Designing a minibinder against ribosome recycling factor

The target is a ribosome recycling factor from Vibrionaceae, possibly a single domain of it.

Target sequence: MSGNNKSEIHVIALPSLIHRMGGDTVKQAKQLALSHHCVLKRVRRSRNWQLLGESRHIMPLLIALRAGYPEAMGYLIDKVSIYQKTKVKPTFSMHEQLLHLLSENPNITLSEMMDVTHCSIAQARRARFETEDMDD

The starting binder has 77 residues: QQFQQEAEDEDEDEDEEITPEKYARLLRKKQELEEALEAVSQQGGEAAKRARDELWEDLFDVEDRIEDAEQAQQQQS

In silico complex, binder last:
């Protein structure tokens, strides 16, 4: 048992979704999200929407959106894609995650790196070494 | 003097139990909105688009209220 199948519920803001894609398309997107264990819901008394889901479900949903509705749901695809690149990184290699973390936090300790990413100490040391090798 | 029932006051402030009457009213409203959308679906122009967008906003709001009612109905309290 690897012990990391569970992920947090992520919330992706989708302002003015009906205006951007049309209500027909939003209806289709709600059904597709549900079939992928995500929830596309309207924020009460607003024109803003949110997509809620675990990271493990959001990536398959994104793939399905791109395969079936690349133009019609372009706004939704774009918002989910940006979110995946900036907030949720389940498919990025551990090494790339560590390099990114080091670039944002130069003073971070190995222990802190392990706490944030759940990497091994060997992985943390390798990423730090590679960062020192790339001082250009 | 008269009672003020003309305004749709604060639905969000009501943590009331969903009655069969209220649920039936939501279902009827949903049907009315779907018919209104169908009636304007072929019209062009900015005004028609604005009308469709507003009808969709209302329709999704009613659907959210229906979902809330159905979840409350499954919960015994």

The target's site has a helical face (Ile18, His19, Gly23, Asp24, Val26, Lys27, Lys30), strand residues Arg42 and Trp49, and a basic loop (Arg44, Arg45, Ser46, Arg47). Nothing here has been assayed, and all structures and binding effects are model predictions. Each round edits the incumbent, the best design so far. Swapped residues are always the binder's, and their partners the target's.

Round 1. W56K and F60L replace two aromatics on helix 3. Trp56 lies against the target's Ile18, Gly23, Asp24 and Lys27, and Phe60 against its Ile18, Val26, Lys27, Lys30 and Trp49. Against the incumbent, the variant loses heavily on predicted affinity. No reliable pose emerges, probably because the rings covered much of the site's nonpolar surface.

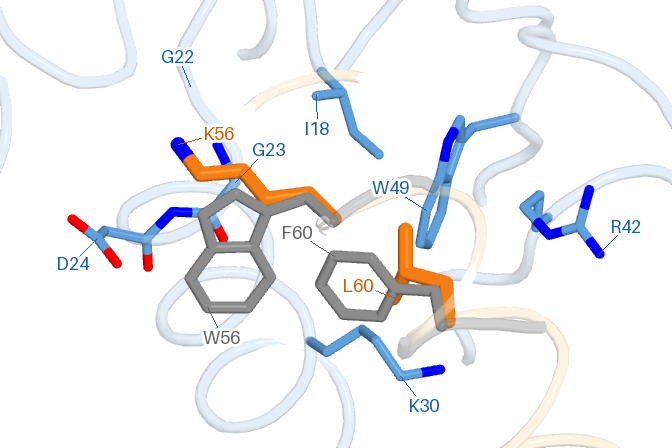
W56K and F60L overlaid on the incumbent's pose near Ile18 and Trp49, with old side chains gray, new ones orange and target residues blue. The close-ups each come from a single predicted structure, whose polar contacts are dashed; some don't hold up in repeat predictions, and the text doesn't count them.

Round 2. E12W changes a helix 1 residue with no steady partner, and W56N removes the ring lying over Gly23. With these introduced, binding is predicted to weaken sharply. The placement becomes uncertain even with Phe60 present, which suggests that small, polar Asn cannot stand in for Trp56.

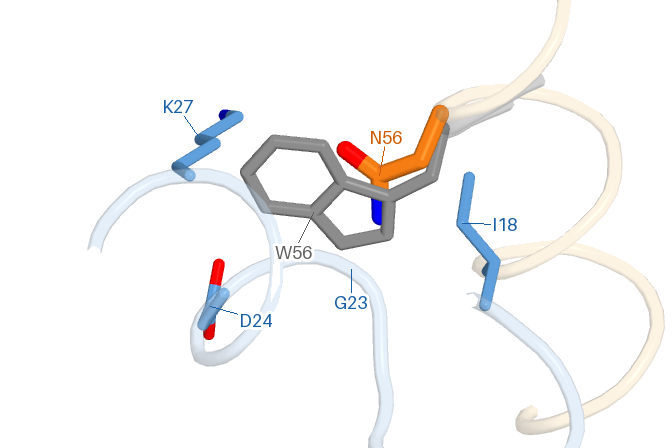
W56N beside Ile18, Gly23, Asp24 and Lys27.

Round 3. E57Q and D64A neutralize two helix 3 acids: Glu57 touches Ile18, and Asp64 forms a salt bridge with Arg42. So edited, the binder is expected to bind less strongly. Gln57 touches Ile18 and Arg42, but Ala64 has no partner, and the binder's Lys49 loses its hydrogen bond to His19. Losing the salt bridge is a plausible cause.

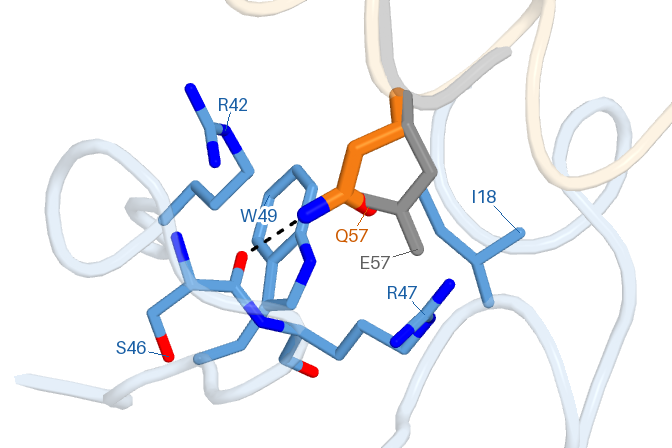
E57Q near Ile18, Arg42 and Arg47.

Round 4. E57Y and D58Y replace the acid touching Ile18 and its unengaged neighbor. The variant wins on predicted affinity and becomes the incumbent. Tyr57 rests against Arg42 and Arg47, while Tyr58 finds no partner and the Lys49 hydrogen bond lapses. Rings pack well against arginine's flat guanidinium group, which may explain the gain, though neither swap is tested alone.

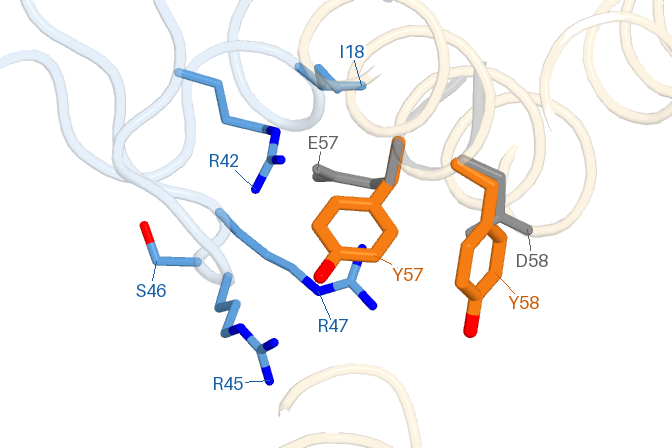
E57Y and D58Y near Arg42, Arg45 and Arg47.

Round 5. E54Y removes a helix 3 salt bridge to Arg47, and F60L removes the ring among Ile18, Val26, Lys27 and Trp49. With both introduced, predicted binding falls steeply. The model cannot settle on a pose. Leucine is hydrophobic but may be too small for this pocket, and the missing bridge could contribute.

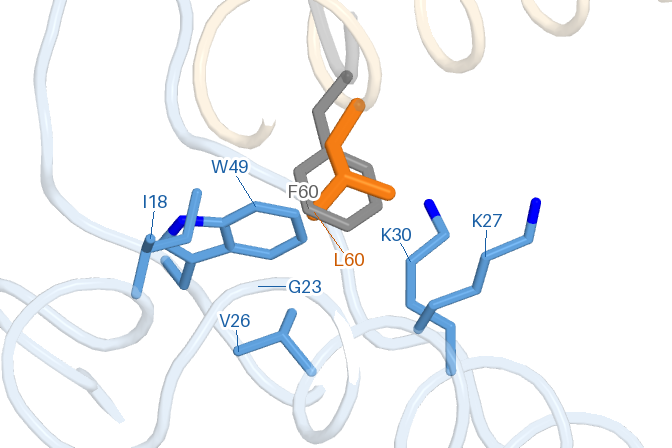
F60L among Ile18, Val26, Lys27 and Trp49.

Round 6. E8P, D53N, E54D and F60Y alter an unengaged helix 1 residue, a contact with Ile18, the Arg47 bridge and the pocket ring. The edited binder is expected to bind less strongly. Asn53 and Asp54 keep their partners, Tyr60 hydrogen-bonds to the backbone of Gly23 and Lys27, and the binder's Asp68 pairs with Arg44. However, Trp56 loses Lys27. The added hydroxyl may disturb packing, or proline may strain helix 1.

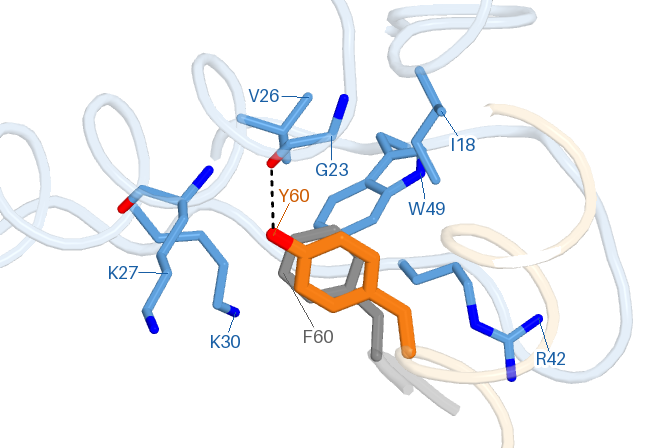
F60Y near Gly23, Val26, Lys27 and Trp49.

Round 7. E12Y, K49T, E54L and F60R replace an unengaged acid, a lysine grazing His19, the Arg47 bridge and the pocket ring. The variant loses to the incumbent on predicted affinity by a wide margin. It has no dependable pose. Arg60 would bring positive charge into a nonpolar pocket edged with lysines, a likely mismatch.

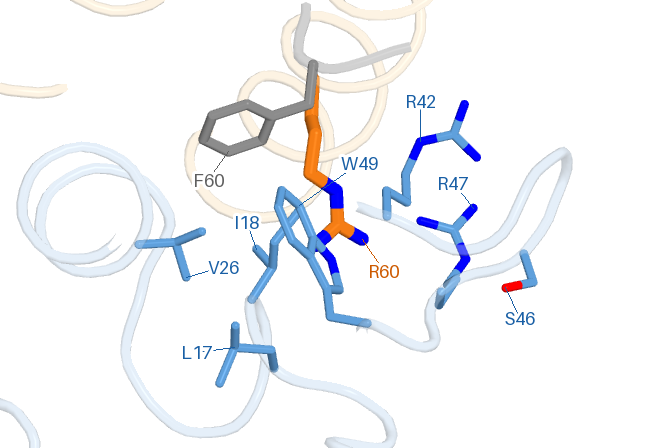
F60R overlaid on the incumbent's pose near Ile18, Val26 and Trp49.

Round 8. E12A trims the unengaged acid, and F60M replaces the ring next to Val26 and Trp49. If these are introduced, binding is predicted to weaken greatly. The docking is again unresolved. Flexible methionine apparently cannot reproduce a flat ring's fit.

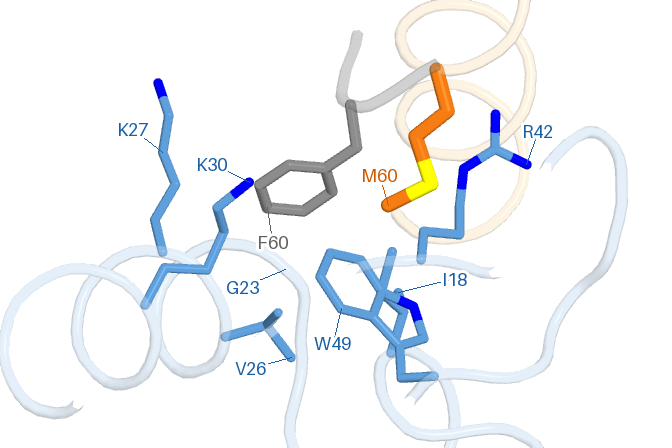
F60M among Ile18, Val26 and Trp49.

Round 9. E12G, K49R, E54D and Y57D change the unengaged acid, the lysine near His19, the Arg47 bridge and the ring against Arg42 and Arg47. The result is expected to bind far less strongly. Arg49 still only brushes His19, Asp54 and Asp57 both pair with Arg47, and Asp57 touches Ile18. The extra salt bridge may be a poor trade for ring packing, and Gly12 may loosen helix 1.

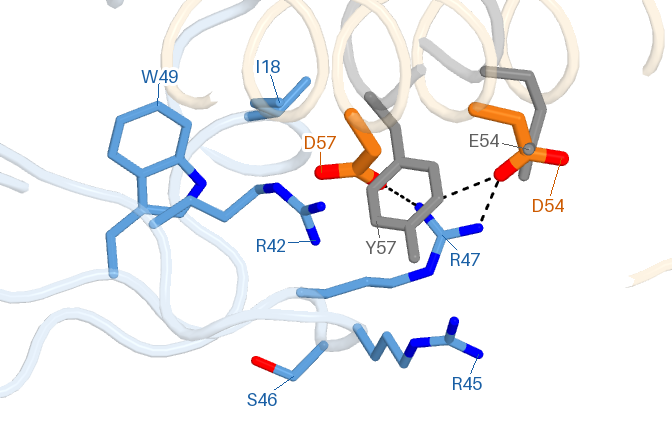
Y57D and E54D near Ile18, Arg42 and Arg47.

Round 10. W56R and F60D put charges in place of the two rings flanking Ile18 and Lys27. Against the incumbent, the variant loses heavily on predicted affinity. No convincing complex forms, presumably because burying charges on this surface is costly.

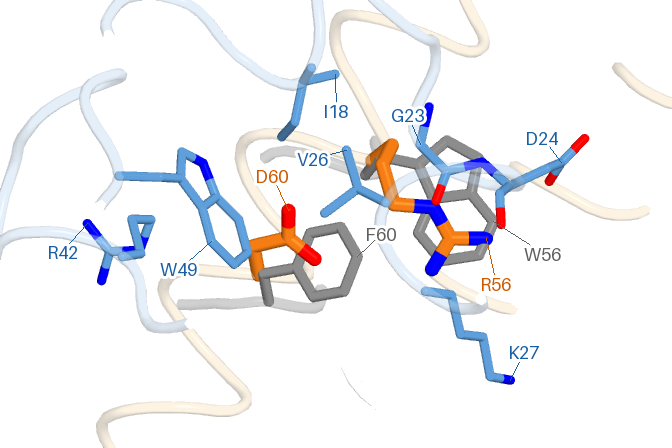
W56R and F60D overlaid on the incumbent's pose near Ile18, Asp24 and Lys27.

Round 11. E8K, W56V, Y57W and F60P alter an unengaged acid, both rings on the target's helical face and the ring against Arg42 and Arg47. With these introduced, modelled binding weakens drastically. The pose is uncertain. Proline probably distorts helix 3 just as two anchors disappear, so Trp57 cannot be judged.

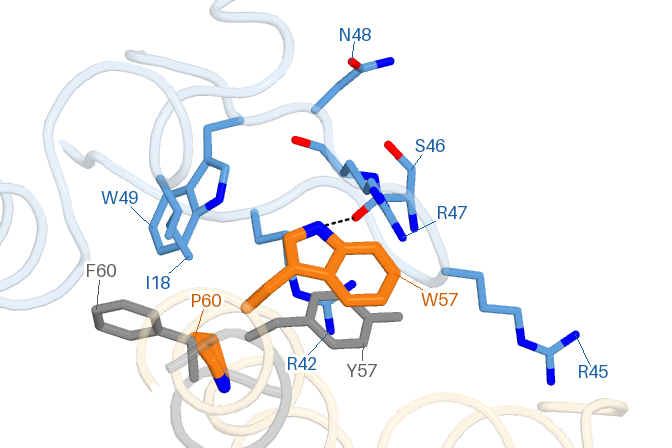
Y57W and F60P near Ile18, Arg42, Arg47 and Trp49.

Round 12. Y57H shrinks the ring against Arg42 and Arg47, and D61V removes a helix 3 acid that touches and pairs with Arg42. So edited, the binder is predicted to bind more strongly, and it becomes the incumbent. His57 lies against Arg47 and Val61 against Arg42, while Trp56 loses Ile18. Elsewhere on the binder, Asp11 pairs with Arg42 and touches Arg45, and Glu14 pairs with Arg44. The gain may come from recruiting this second stretch of chain.

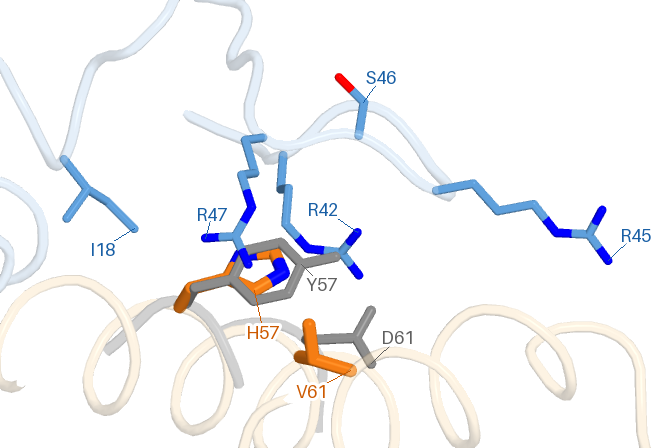
Y57H and D61V near Arg42, Arg45 and Arg47.

Round 13. D11Y, D53E, E54A and V61R replace Asp11's contacts with Arg42 and Arg45, Asp53's with Ile18, Glu54's with Arg47 and Val61's with Arg42. The variant roughly ties on predicted affinity and is not kept. Tyr11 lies along Arg45 and Ser46, Glu53 adds a hydrogen bond to His19, and the binder's Asp15 pairs with Arg45. These gains may offset the lost salt bridges and Arg61's like charge beside Arg42.

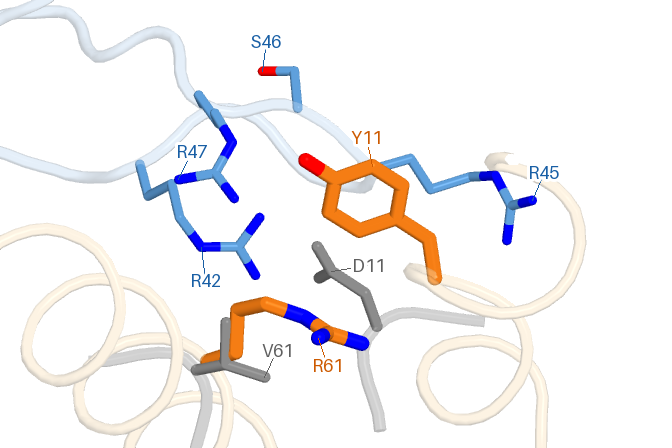
D11Y and V61R near Arg42, Arg45 and Ser46.

Round 14. D15I, W56I, H57L and D64S replace an unengaged loop acid, the ring over Gly23, the ring against Arg47 and a bridge to Arg42. If these are introduced, binding is expected to weaken severely. No trustworthy pose remains. The cause cannot be isolated, but every variant lacking Trp56 has behaved this way.

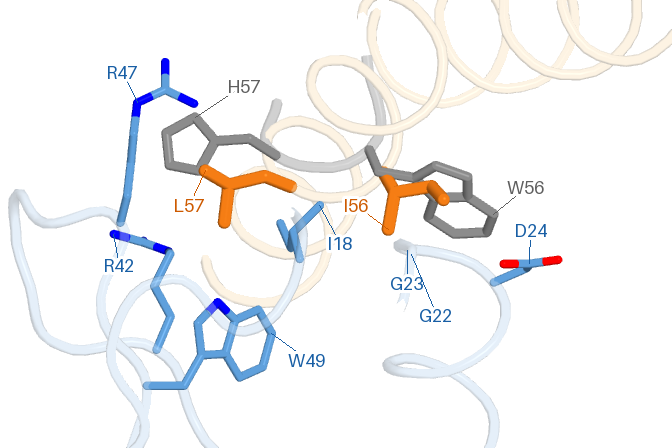
W56I and H57L overlaid on the incumbent's pose near Gly23, Asp24 and Arg47.

Round 15. D11E lengthens the acid contacting Arg42 and Arg45, and D53N neutralizes the one touching Ile18. The edited binder is predicted to bind about as strongly, so the incumbent stays. Asn53 retains Ile18, and Glu11 retains only Arg45. The binder's Glu14 trades its Arg44 bridge for a hydrogen bond to Arg45's backbone, and Asp15 pairs with Arg45. The exchanges seem to cancel.

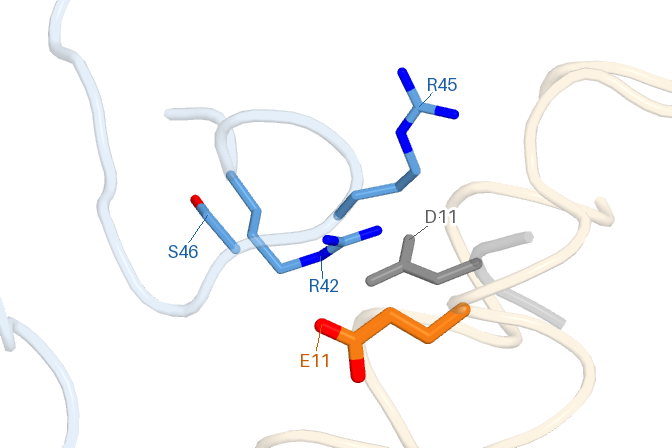
D11E near Arg42, Arg45 and Ser46.

Round 16. E14H, K49A, D53E and F60H alter the loop's bridge to Arg44, the hydrogen bonds to His19, a contact with Ile18 and the pocket ring. The variant falls far behind the incumbent on predicted affinity. His14 touches Arg44 without a salt bridge, Ala49 is unengaged, and Glu53 bonds to His19. His60 stays in the pocket, bonding to Gly23's backbone but losing Lys30. A smaller, more polar ring may fit less well, compounding the other losses.

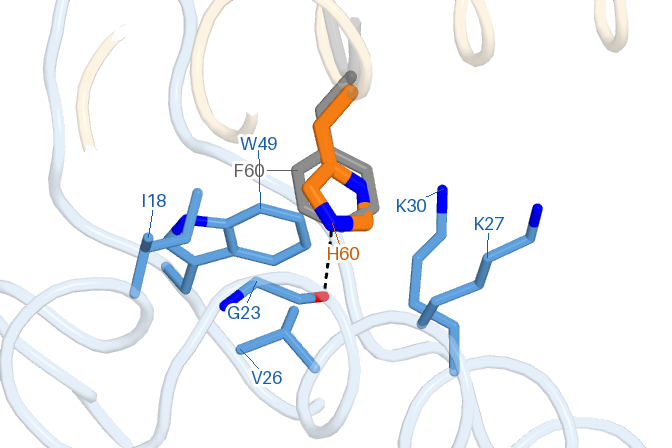
F60H among Gly23, Val26, Lys27 and Trp49.

Round 17. A7M, E8A and K29R change unengaged positions on helices 1 and 2, while D11E extends the acid at Arg42 and Arg45. With these introduced, predicted binding stays about the same, and the incumbent remains. The first three stay out of contact, Glu11 only skims the target, and Glu14 again shifts from Arg44 to Arg45's backbone. This edge of the interface appears tolerant.

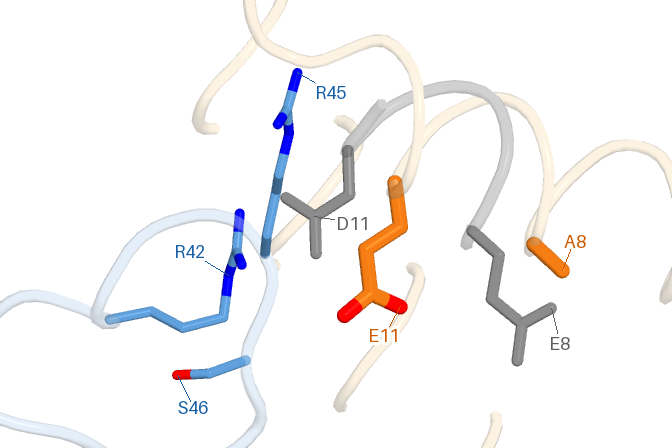
D11E and E8A near Arg42, Arg45 and Ser46.

Round 18. Q2A and Q43H change unengaged residues, D11E extends the same acid, and E12A replaces a residue with a backbone hydrogen bond to Arg45. So edited, the binder is predicted to bind more strongly, and it becomes the incumbent. Glu11 rests on Arg45, Ala12 grazes it, and the binder's Glu14 and Asp15 engage it as in round 15. That round tied, so the contacts do not explain the gain.

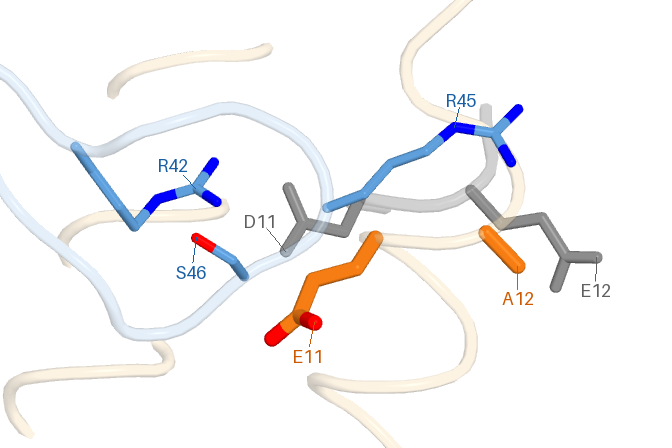
D11E and E12A near Arg42, Arg45 and Ser46.

The round 18 design is the best overall, carrying Q2A, D11E, E12A, Q43H, E57H, D58Y and D61V. Its interface is modelled with confidence, and its predicted binding is far better than the starting binder's.

Final sequence: QAFQQEAEDEEADEDEEITPEKYARLLRKKQELEEALEAVSQHGGEAAKRARDELWHYLFVVEDRIEDAEQAQQQQS

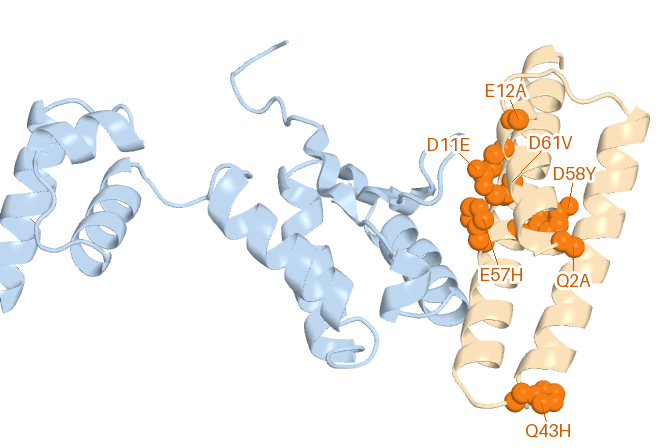
The final complex, with the target pale blue, the binder pale orange and side chains changed from the start as orange spheres.

The predictions favor a binder anchored by Trp56 and Phe60, with tryptophan over the target's Gly23, Asp24 and Lys27, and phenylalanine among its Ile18, Val26 and Trp49. Every variant replacing either fares worse, though always alongside other swaps. At position 60, only aromatic replacements preserve a pose. Charged or aliphatic residues at either anchor are best avoided.

Toward the target's arginines, the predictions favor packing mixed with negative charge. His or Tyr at binder position 57 lies against Arg47, and Val61 lies against Arg42. Acids surround them: Glu14 and Asp64 pair with Arg42, Asp68 with Arg44, Asp15 with Arg45, and Glu54 with Arg47. Position 11 accepts several side chains. Adding salt bridges is not enough in itself, and the models argue against giving up a well-seated ring to gain one.